Designing a minibinder against a poly-beta-hydroxybutyrate-responsive repressor

Our target was a poly-beta-hydroxybutyrate-responsive repressor from Actinomycetes, or possibly one domain of it. The site combined a helical surface with neighboring strands and a loop.

Target sequence: MCGNEVRGMLRPFLLLLIHQRPDHGYELIERLADMGVADVEPGHAYRVLRSMERERLLTSSWVPSDSGPARRRYELTPEGLAELRARMSGLARFGTVLDSFLVLWKEHSELSRR

The starting binder, a helical protein of 82 residues: SEEEARRIAREFAGYFLDYVFGEGSREDVVAFLRRNIDAIRRNRERIIEFAREPFRKLGVSEYLFRELIRILEEVEREAAAQ

A model of the two together, with the target as the first chain:
């Protein structure tokens, strides 16, 4: 079962990947899966991308390809970058809390293994 | 080559999934296939095998994979008629 935390993170995850490198919708979804976000239904991820474009957080353009027709590529707008930065403070805070609980779990598990 | 087959398969899956989820067009899938049909014919089975990997990885249905194959078959029939 995918946690609500992962679904709630999809927007900042996509903004971060696009900030790192502008890319096509399919490649962004594949990159999410490679980072361990494999529970995200592809149709949902595509809808989130389209929603963020409608909100002017992203823009897209048709980019030439060596082996086929132009493909749609997403890039951050200045508004998208501002949104990413605003979300990163919350993401960092969540990560700090999560790390504290994982350290507690690790300490309990290591005592159990001894 | 195996690298060429993987690249073509990845691009084919990409054009198709973009189309299915509203980010691209069916015409672009067909145009990609037409441009690469000779290479696809030389490595058909390997390209189909490699194209299935993203569908498995991303949890995309077998129904949609069969649609991808149906478009490939359409272009193959078109090419054979010429």
């Amino acid at each position: 079962m995918c946690g609500n935390e992962v679904r709630g993170m999809l927007r900042p995850f996509l903004l971060l990947l696009i900030h790192q490198r502008p890319d096509h919708g399919y490649e962004l979804i594949e990159r999410l899966a490679d980072m361990g976000v494999a529970d995200v239904e592809p149709g949902h991820a595509y809808r989130v991308l389209r929603s963020m474009e409608r909100e002017r957080l992203l823009t897209s353009s048709w980019v030439p390809s060596d082996s086929g027709p132009a493909r749609r590529r997403y890039e951050l707008t200045p508004e998208g970058l501002a949104e990413l930065r605003a979300r990163m403070s919350g993401l960092a805070r969540f990560g700090t809390v999560l790390d504290s609980f994982l350290v507690l779990w690790k300490e309990h598990s290591e005592l159990s293994r001894r | 080559s195996e690298e060429e087959a993987r690249r073509i398969a990845r691009e084919f899956a990409g054009y198709f999934l973009d189309y299915v989820f509203g980010e691209g067009s069916r015409e672009d899938v067909v145009a990609f296939l037409r441009r690469n049909i000779d290479a696809i014919r030389r490595n058909r089975e390997r390209i189909i095998e490699f194209a299935r990997e993203p569908f498995r990885k991303l949890g995309v249905s077998e129904y949609l994979f069969r649609e991808l194959i149906r478009i490939l078959e359409e272009v193959e029939r078109e090419a054979a008629a010429q």

The target's helices presented Tyr26, Pro42 and Tyr46, along with the acidic Glu27, Glu30 and Asp34. Its strands carried Arg71 and Arg72, and the loop ran from Ser65 to Pro69. The binder faced these with its first two helices and the turn between them.

All the structures and binding effects here were inferred by computation, and none was observed. At each step, a script made substitutions in the best design so far, which we will call the template.

1. Y15M/F21M/N36S was predicted to make the binder far worse at binding the target. In helix 1, the binder's Tyr15 had lain against the target's Gly68, Pro69 and Arg71, and its Phe21 against Pro42, Gly43 and Tyr46. Its Asn36, in helix 2, had hydrogen-bonded to the target's Ser67 backbone. The variant had no reliable placement, perhaps because flexible methionines replace flat rings poorly.

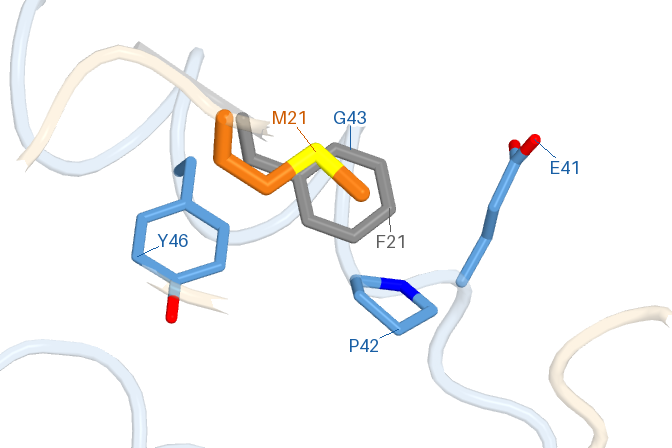
F21M beside the target's Pro42, Gly43 and Tyr46, with the old side chain gray, the new one orange and target residues blue. In every panel, a dashed line is a polar contact in that particular model; the discussion ignores those that don't recur across predictions.

2. The D18E/F21L variant was expected to associate far less readily than the template. The binder's Asp18, in helix 1, had hydrogen-bonded to the target's Tyr46 and Tyr26 backbone and formed a salt bridge with Arg71. Glutamate kept the charge but reached farther, while leucine kept the hydrophobicity but lacked a ring. No convincing complex emerged, and either change could have been responsible.

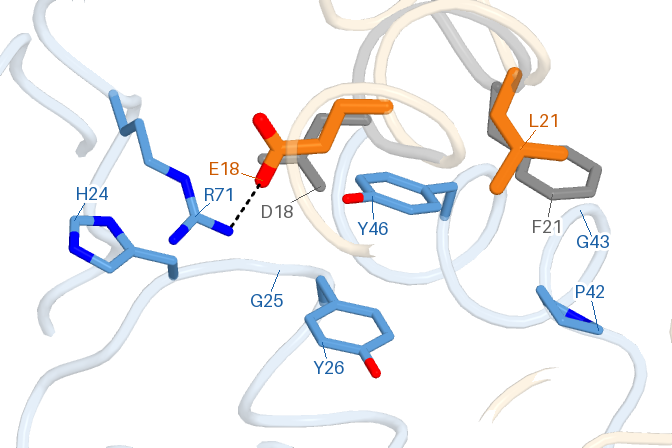
D18E/F21L with the target's Tyr26, Pro42, Tyr46 and Arg71.

3. R10H/E23T tightened the binder's predicted hold. In helix 1, Arg10 had paired with the target's Glu30, whereas histidine only grazed Tyr26. In the turn, Glu23 had formed salt bridges with the target's Arg50 and Arg72; threonine instead rested against Tyr46, Arg50 and Tyr74, with a backbone hydrogen bond to Arg72. The contacts did not readily explain a gain that came with lost salt bridges. This variant became the template.

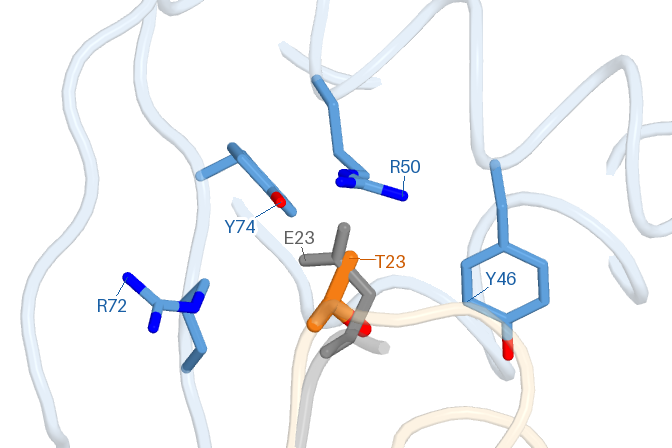
E23T among the target's Tyr46, Arg50, Arg72 and Tyr74.

4. With F21E/T23W/R35Q, the complex was predicted to form far less readily. The binder's Glu21 still met the target's Tyr46 but lost Pro42 and Gly43, while Trp23 covered much the same surface as threonine. In helix 2, Gln35 kept arginine's hydrogen bond to the target's Asp66 backbone but lost Gly68. Putting a charge on a largely nonpolar patch at position 21 was one plausible cost.

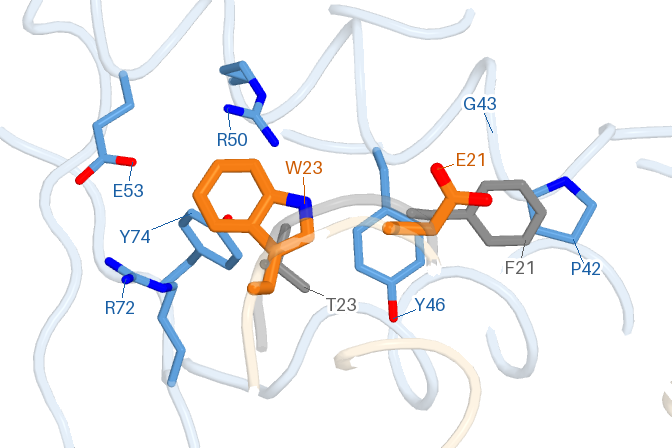
T23W and F21E near the target's Pro42, Tyr46, Arg50 and Arg72.

5. F32W/R35Y/N36S was strongly unfavorable for modelled binding. All three positions lay in helix 2, facing the target's loop. Trp32 met Pro69 where phenylalanine had met Ser67, Tyr35 spread along the loop, and Ser36 lost asparagine's hydrogen bond. The binder's Tyr15 and Asp28 both came away from Pro69, suggesting that the larger rings had disturbed the loop's fit.

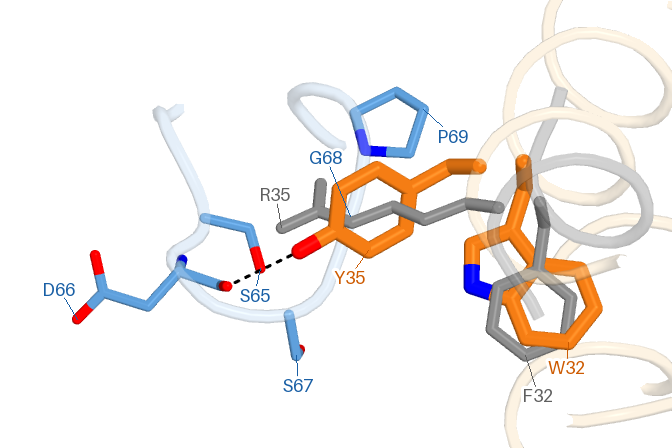
R35Y and F32W along the target's loop from Ser65 to Pro69.

6. Y15Q/F21K/R35A made predicted binding far worse. Polar chains replaced the binder's rings at 15 and 21, and alanine could not supply Arg35's side-chain hydrogen bonds to the target's loop. With so much removed at once, the variant could not be positioned with confidence.

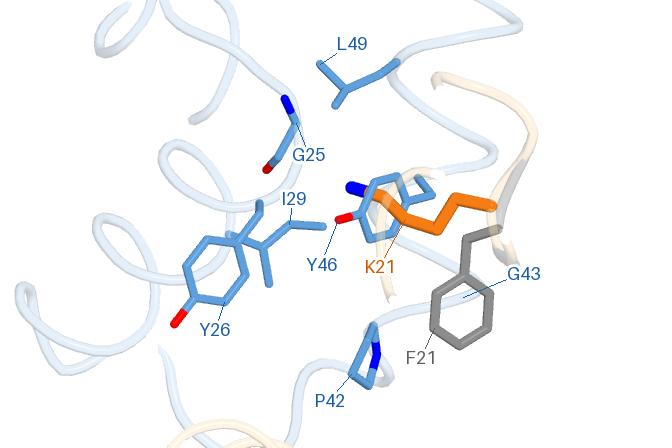
F21K, laid onto the earlier design's pose, near the target's Pro42, Gly43 and Tyr46.

7. The Y15I/P54V variant was computed to associate far less readily. The binder's Pro54, in helix 2, had rested on the target's Tyr26, and its Tyr15 had hydrogen-bonded to the Pro69 backbone. Both replacements were hydrophobic, but isoleucine offered neither a flat face nor a hydroxyl. How this variant would sit remained uncertain.

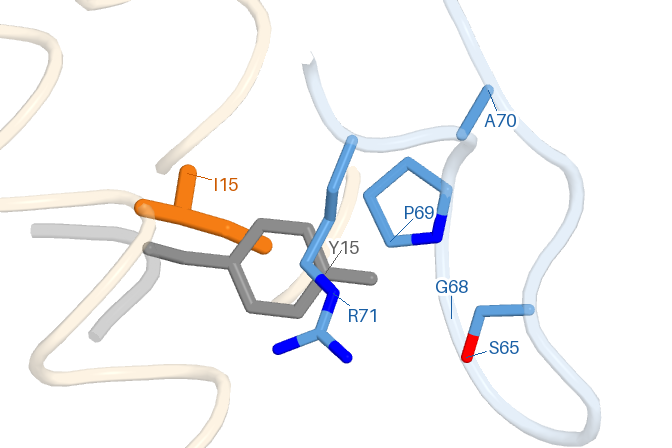
Y15I beside the target's Gly68, Pro69 and Arg71.

8. E11Q/Y15L/R35S left the predicted hold far looser. The binder's Glu11, in helix 1, had hydrogen-bonded to the target's Ser67, so every substitution here altered a contact with the same loop. No dependable arrangement was found, possibly because leucine and serine could not cover that loop as tyrosine and arginine had.

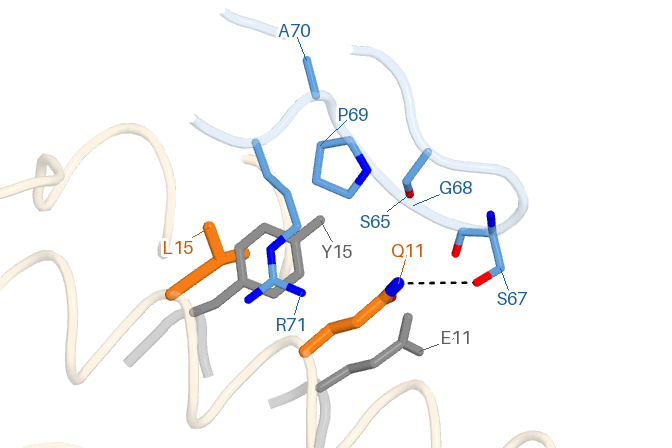
Y15L and E11Q with the target's Ser67, Pro69 and Arg71.

9. After L17E/D28S/L58W, the complex was expected to form far less readily. The binder's Leu17 and Leu58, from helices 1 and 2, had both pressed on the target's Tyr26, with Leu58 also reaching Ile29. Its Asp28 had touched Pro69. A charge and a bulky ring may have spoiled the nonpolar fit around Tyr26, although there was no trustworthy model to check.

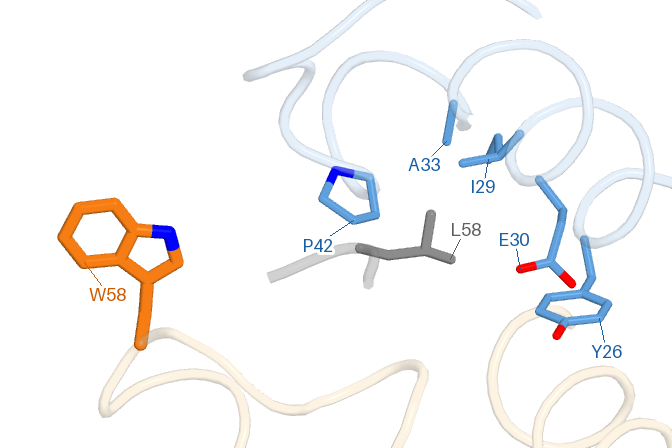
L58W, laid onto the earlier design's pose, near the target's Tyr26, Ile29 and Glu30.

10. R7H/R35E/K57R was unfavorable for predicted binding. In helix 1, His7 just brushed the target's Ser67, where arginine had made no lasting contact. Glu35 touched Gly68 but lost the hydrogen bonds to the loop, as one would expect of a carboxylate facing backbone carbonyls. In helix 2, Arg57 kept lysine's salt bridge to the target's Glu30 but not to Asp34. The template stayed.

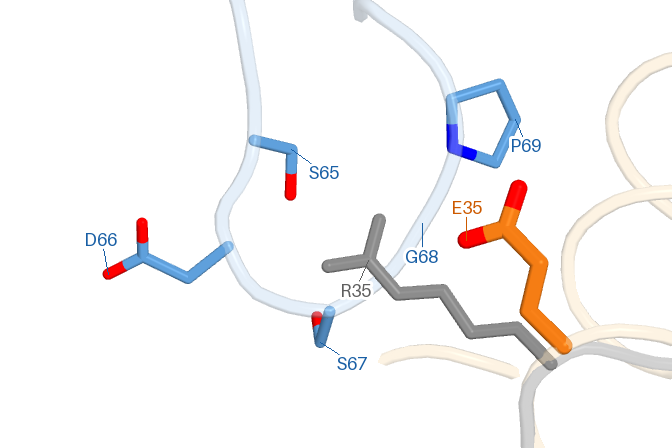
R35E beside the target's Asp66, Ser67 and Gly68.

11. L17F/R35Q/L68A was predicted to make the binder bind better. Phe17 kept leucine's contact with the target's Tyr26 and also reached Pro42, plausibly filling the space between them. Gln35 kept the bond to Asp66 and gave up Gly68, as in step 4, while the binder's position 68, in helix 3, stayed clear of the target. The binder's His10 now lay against Tyr26 and hydrogen-bonded to Glu27 and Glu30, although its Thr23 left Tyr46 and Arg50. All three substitutions were carried forward.

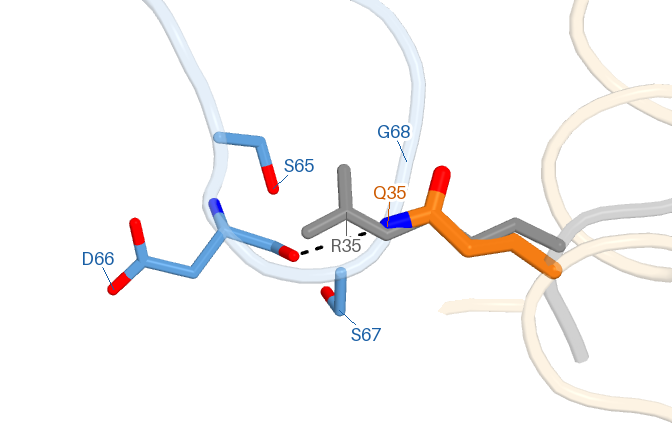
R35Q with the target's Asp66, Ser67 and Gly68.

12. The F21I/V60L variant was predicted to associate far less readily than this new template. The binder's Phe21 and Val60, the latter in the loop after helix 2, had both touched the target's Pro42. No clear binding mode appeared, hinting that shape mattered here as well as hydrophobicity.

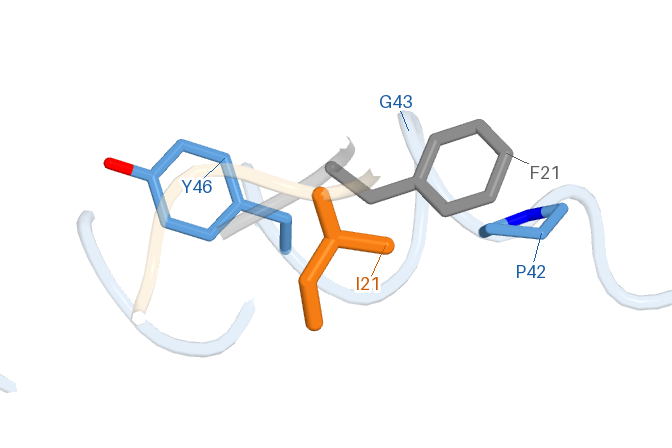
F21I near the target's Pro42, Gly43 and Tyr46.

13. Y15Q/D18N/Q35K greatly loosened the modelled hold. Asparagine resembled the binder's Asp18 in size but lacked the charge that had paired with the target's Arg71. Glutamine removed the Tyr15 ring from that same arginine, and lysine replaced the amide bonded to Asp66. The variant's position was unresolved, so these costs could not be separated.

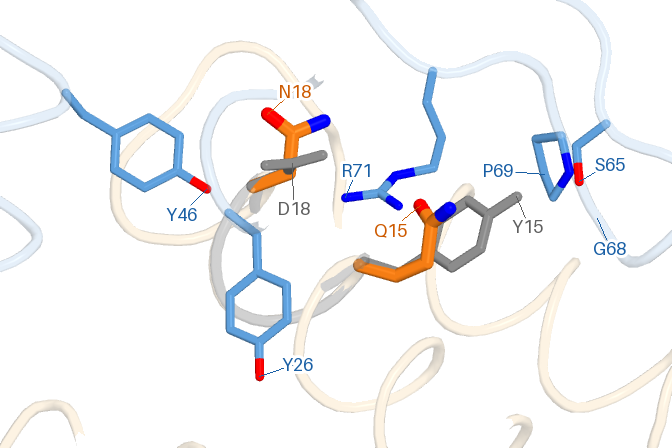
Y15Q and D18N, laid onto the earlier design's pose, with the target's Tyr46, Pro69 and Arg71.

14. With D18L/D28H, the computed complex formed far less readily. Leucine could make neither Asp18's hydrogen bond to the target's Tyr46 nor its salt bridge to Arg71, and histidine put a larger group where the binder's helix 2 had met Pro69. No credible placement resulted, and stranded polar partners on the target were one possible reason.

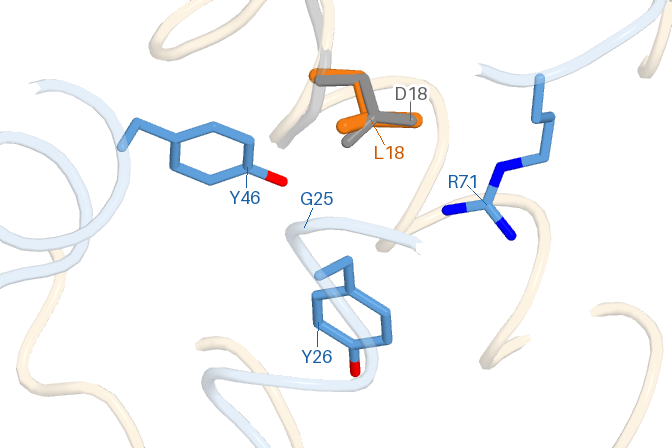
D18L, laid onto the earlier design's pose, among the target's Tyr26, Tyr46 and Arg71.

15. F21W/N36L was highly unfavorable for expected binding. Tryptophan kept the binder's position 21 aromatic but may have been too large against the target's Pro42 and Gly43. Leucine could not donate Asn36's hydrogen bond to the Ser67 backbone. Without a reliable structure, both explanations remained tentative.

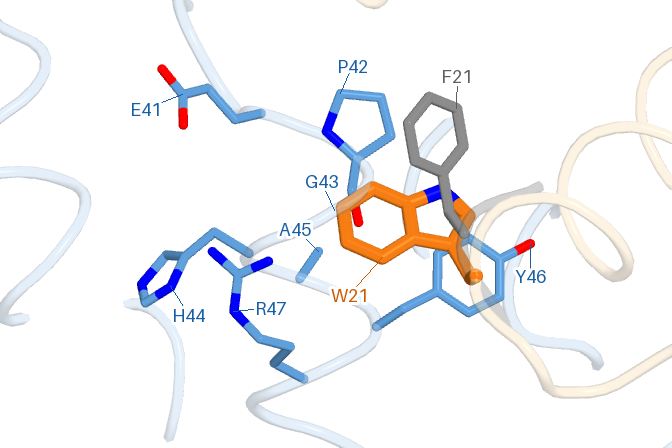
F21W, laid onto the earlier design's pose, beside the target's Pro42, Gly43 and Tyr46.

16. H10F/Y15F/V60I made the binder far worse in predicted binding. The phenylalanines kept rings at 10 and 15 but removed the polar groups that had bonded to the target's Glu27, Glu30 and Pro69 backbone. Isoleucine added bulk beside the target's Pro42. The variant found no settled orientation, suggesting that rings alone might not be enough.

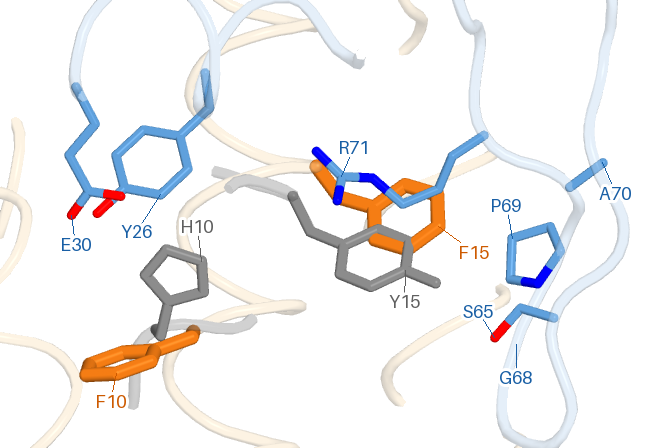
Y15F and H10F with the target's Tyr26, Glu30, Pro69 and Arg71.

17. The G14A/T23D/P54K variant was expected to associate more readily. In helix 1, Ala14 sat against the target's Tyr26, which glycine had scarcely reached; alanine also generally stabilizes helices. Asp23 turned a hydrogen bond with the target's Arg72 into a salt bridge. Lys54 traded proline's contact with Tyr26 for a salt bridge to Glu30, and the binder's Leu58 gained contact with both. Any of these might have helped, and the variant became the template.

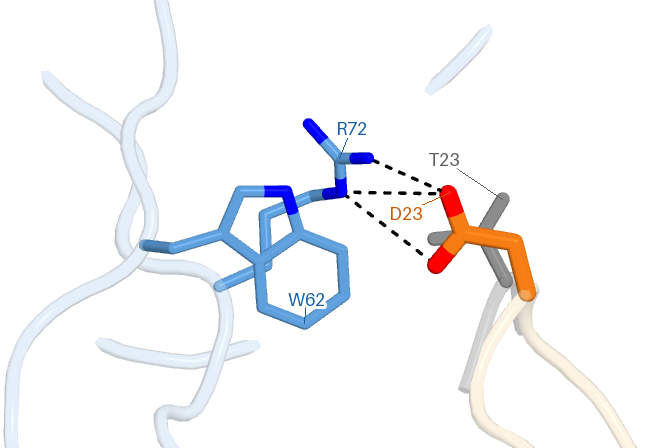
T23D near the target's Trp62 and Arg72.

18. F21I/K54F left the predicted hold far looser. The binder's Ile21 retained the target's Pro42 but lost Gly43 and Tyr46, showing what the ring had covered. Phe54 gave up the salt bridge and only skimmed Tyr26 and Glu30, and the binder's His10 lost its bond to Glu27. Both substitutions probably contributed.

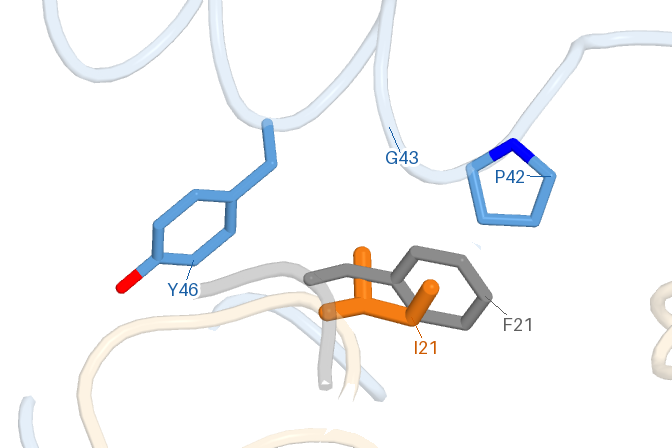
F21I against the target's Pro42, Gly43 and Tyr46.

19. With Q35T/K57V, the complex was predicted to form about as readily. The binder's Thr35 lost the hydrogen bond to the target's Asp66 and hardly reached Ser67, while Val57 lost lysine's salt bridge to Asp34. Those contacts appeared dispensable in this setting, and the template was kept.

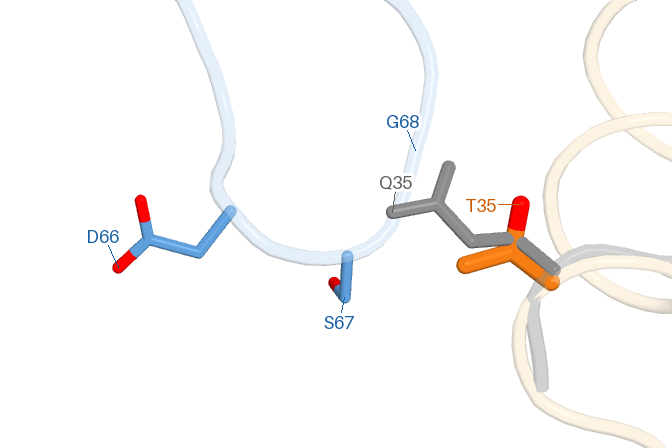
Q35T beside the target's Asp66, Ser67 and Gly68.

The best design was therefore the one from step 17, which differed from the start by R10H/G14A/L17F/E23D/R35Q/P54K/L68A. It was predicted to bind far better than the start, with a confidently modelled interface.

Its sequence: SEEEARRIAHEFAAYFFDYVFGDGSREDVVAFLRQNIDAIRRNRERIIEFAREKFRKLGVSEYLFREAIRILEEVEREAAAQ

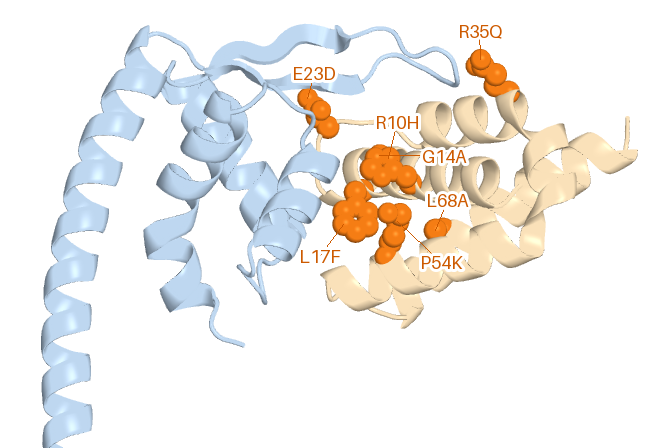
The whole final complex, with the target pale blue, the binder pale orange and side chains that differ from the start as orange spheres.

So what did this target want? Substitutions always came in groups, so no single position was tested alone. Still, the predictions favored keeping three residues in the binder's first helix: Tyr15, for its ring and hydrogen bond at the target's Pro69; Asp18, a short acid bonded to Tyr46; and Phe21, lying across Pro42, Gly43 and Tyr46. Every variant that changed one of them fared far worse, even with a close chemical relative.

Around the target's Tyr26, the predictions favored nonpolar cover from the binder's Ala14, Phe17 and Leu58. At the edges they favored complementary polar groups: His10 toward the target's Glu27 and Glu30, Lys54 toward Glu30, and Asp23 toward Arg72. Along the target's loop, the best design kept Phe32 against Ser67 and Asn36 bonded to its backbone, while binder positions 35 and 57 allowed some latitude.

The predictions argued against charges at binder positions 17 and 21, tryptophan at 21, 32 or 58, and the loss of hydrogen-bonding groups at 15, 18 and 36.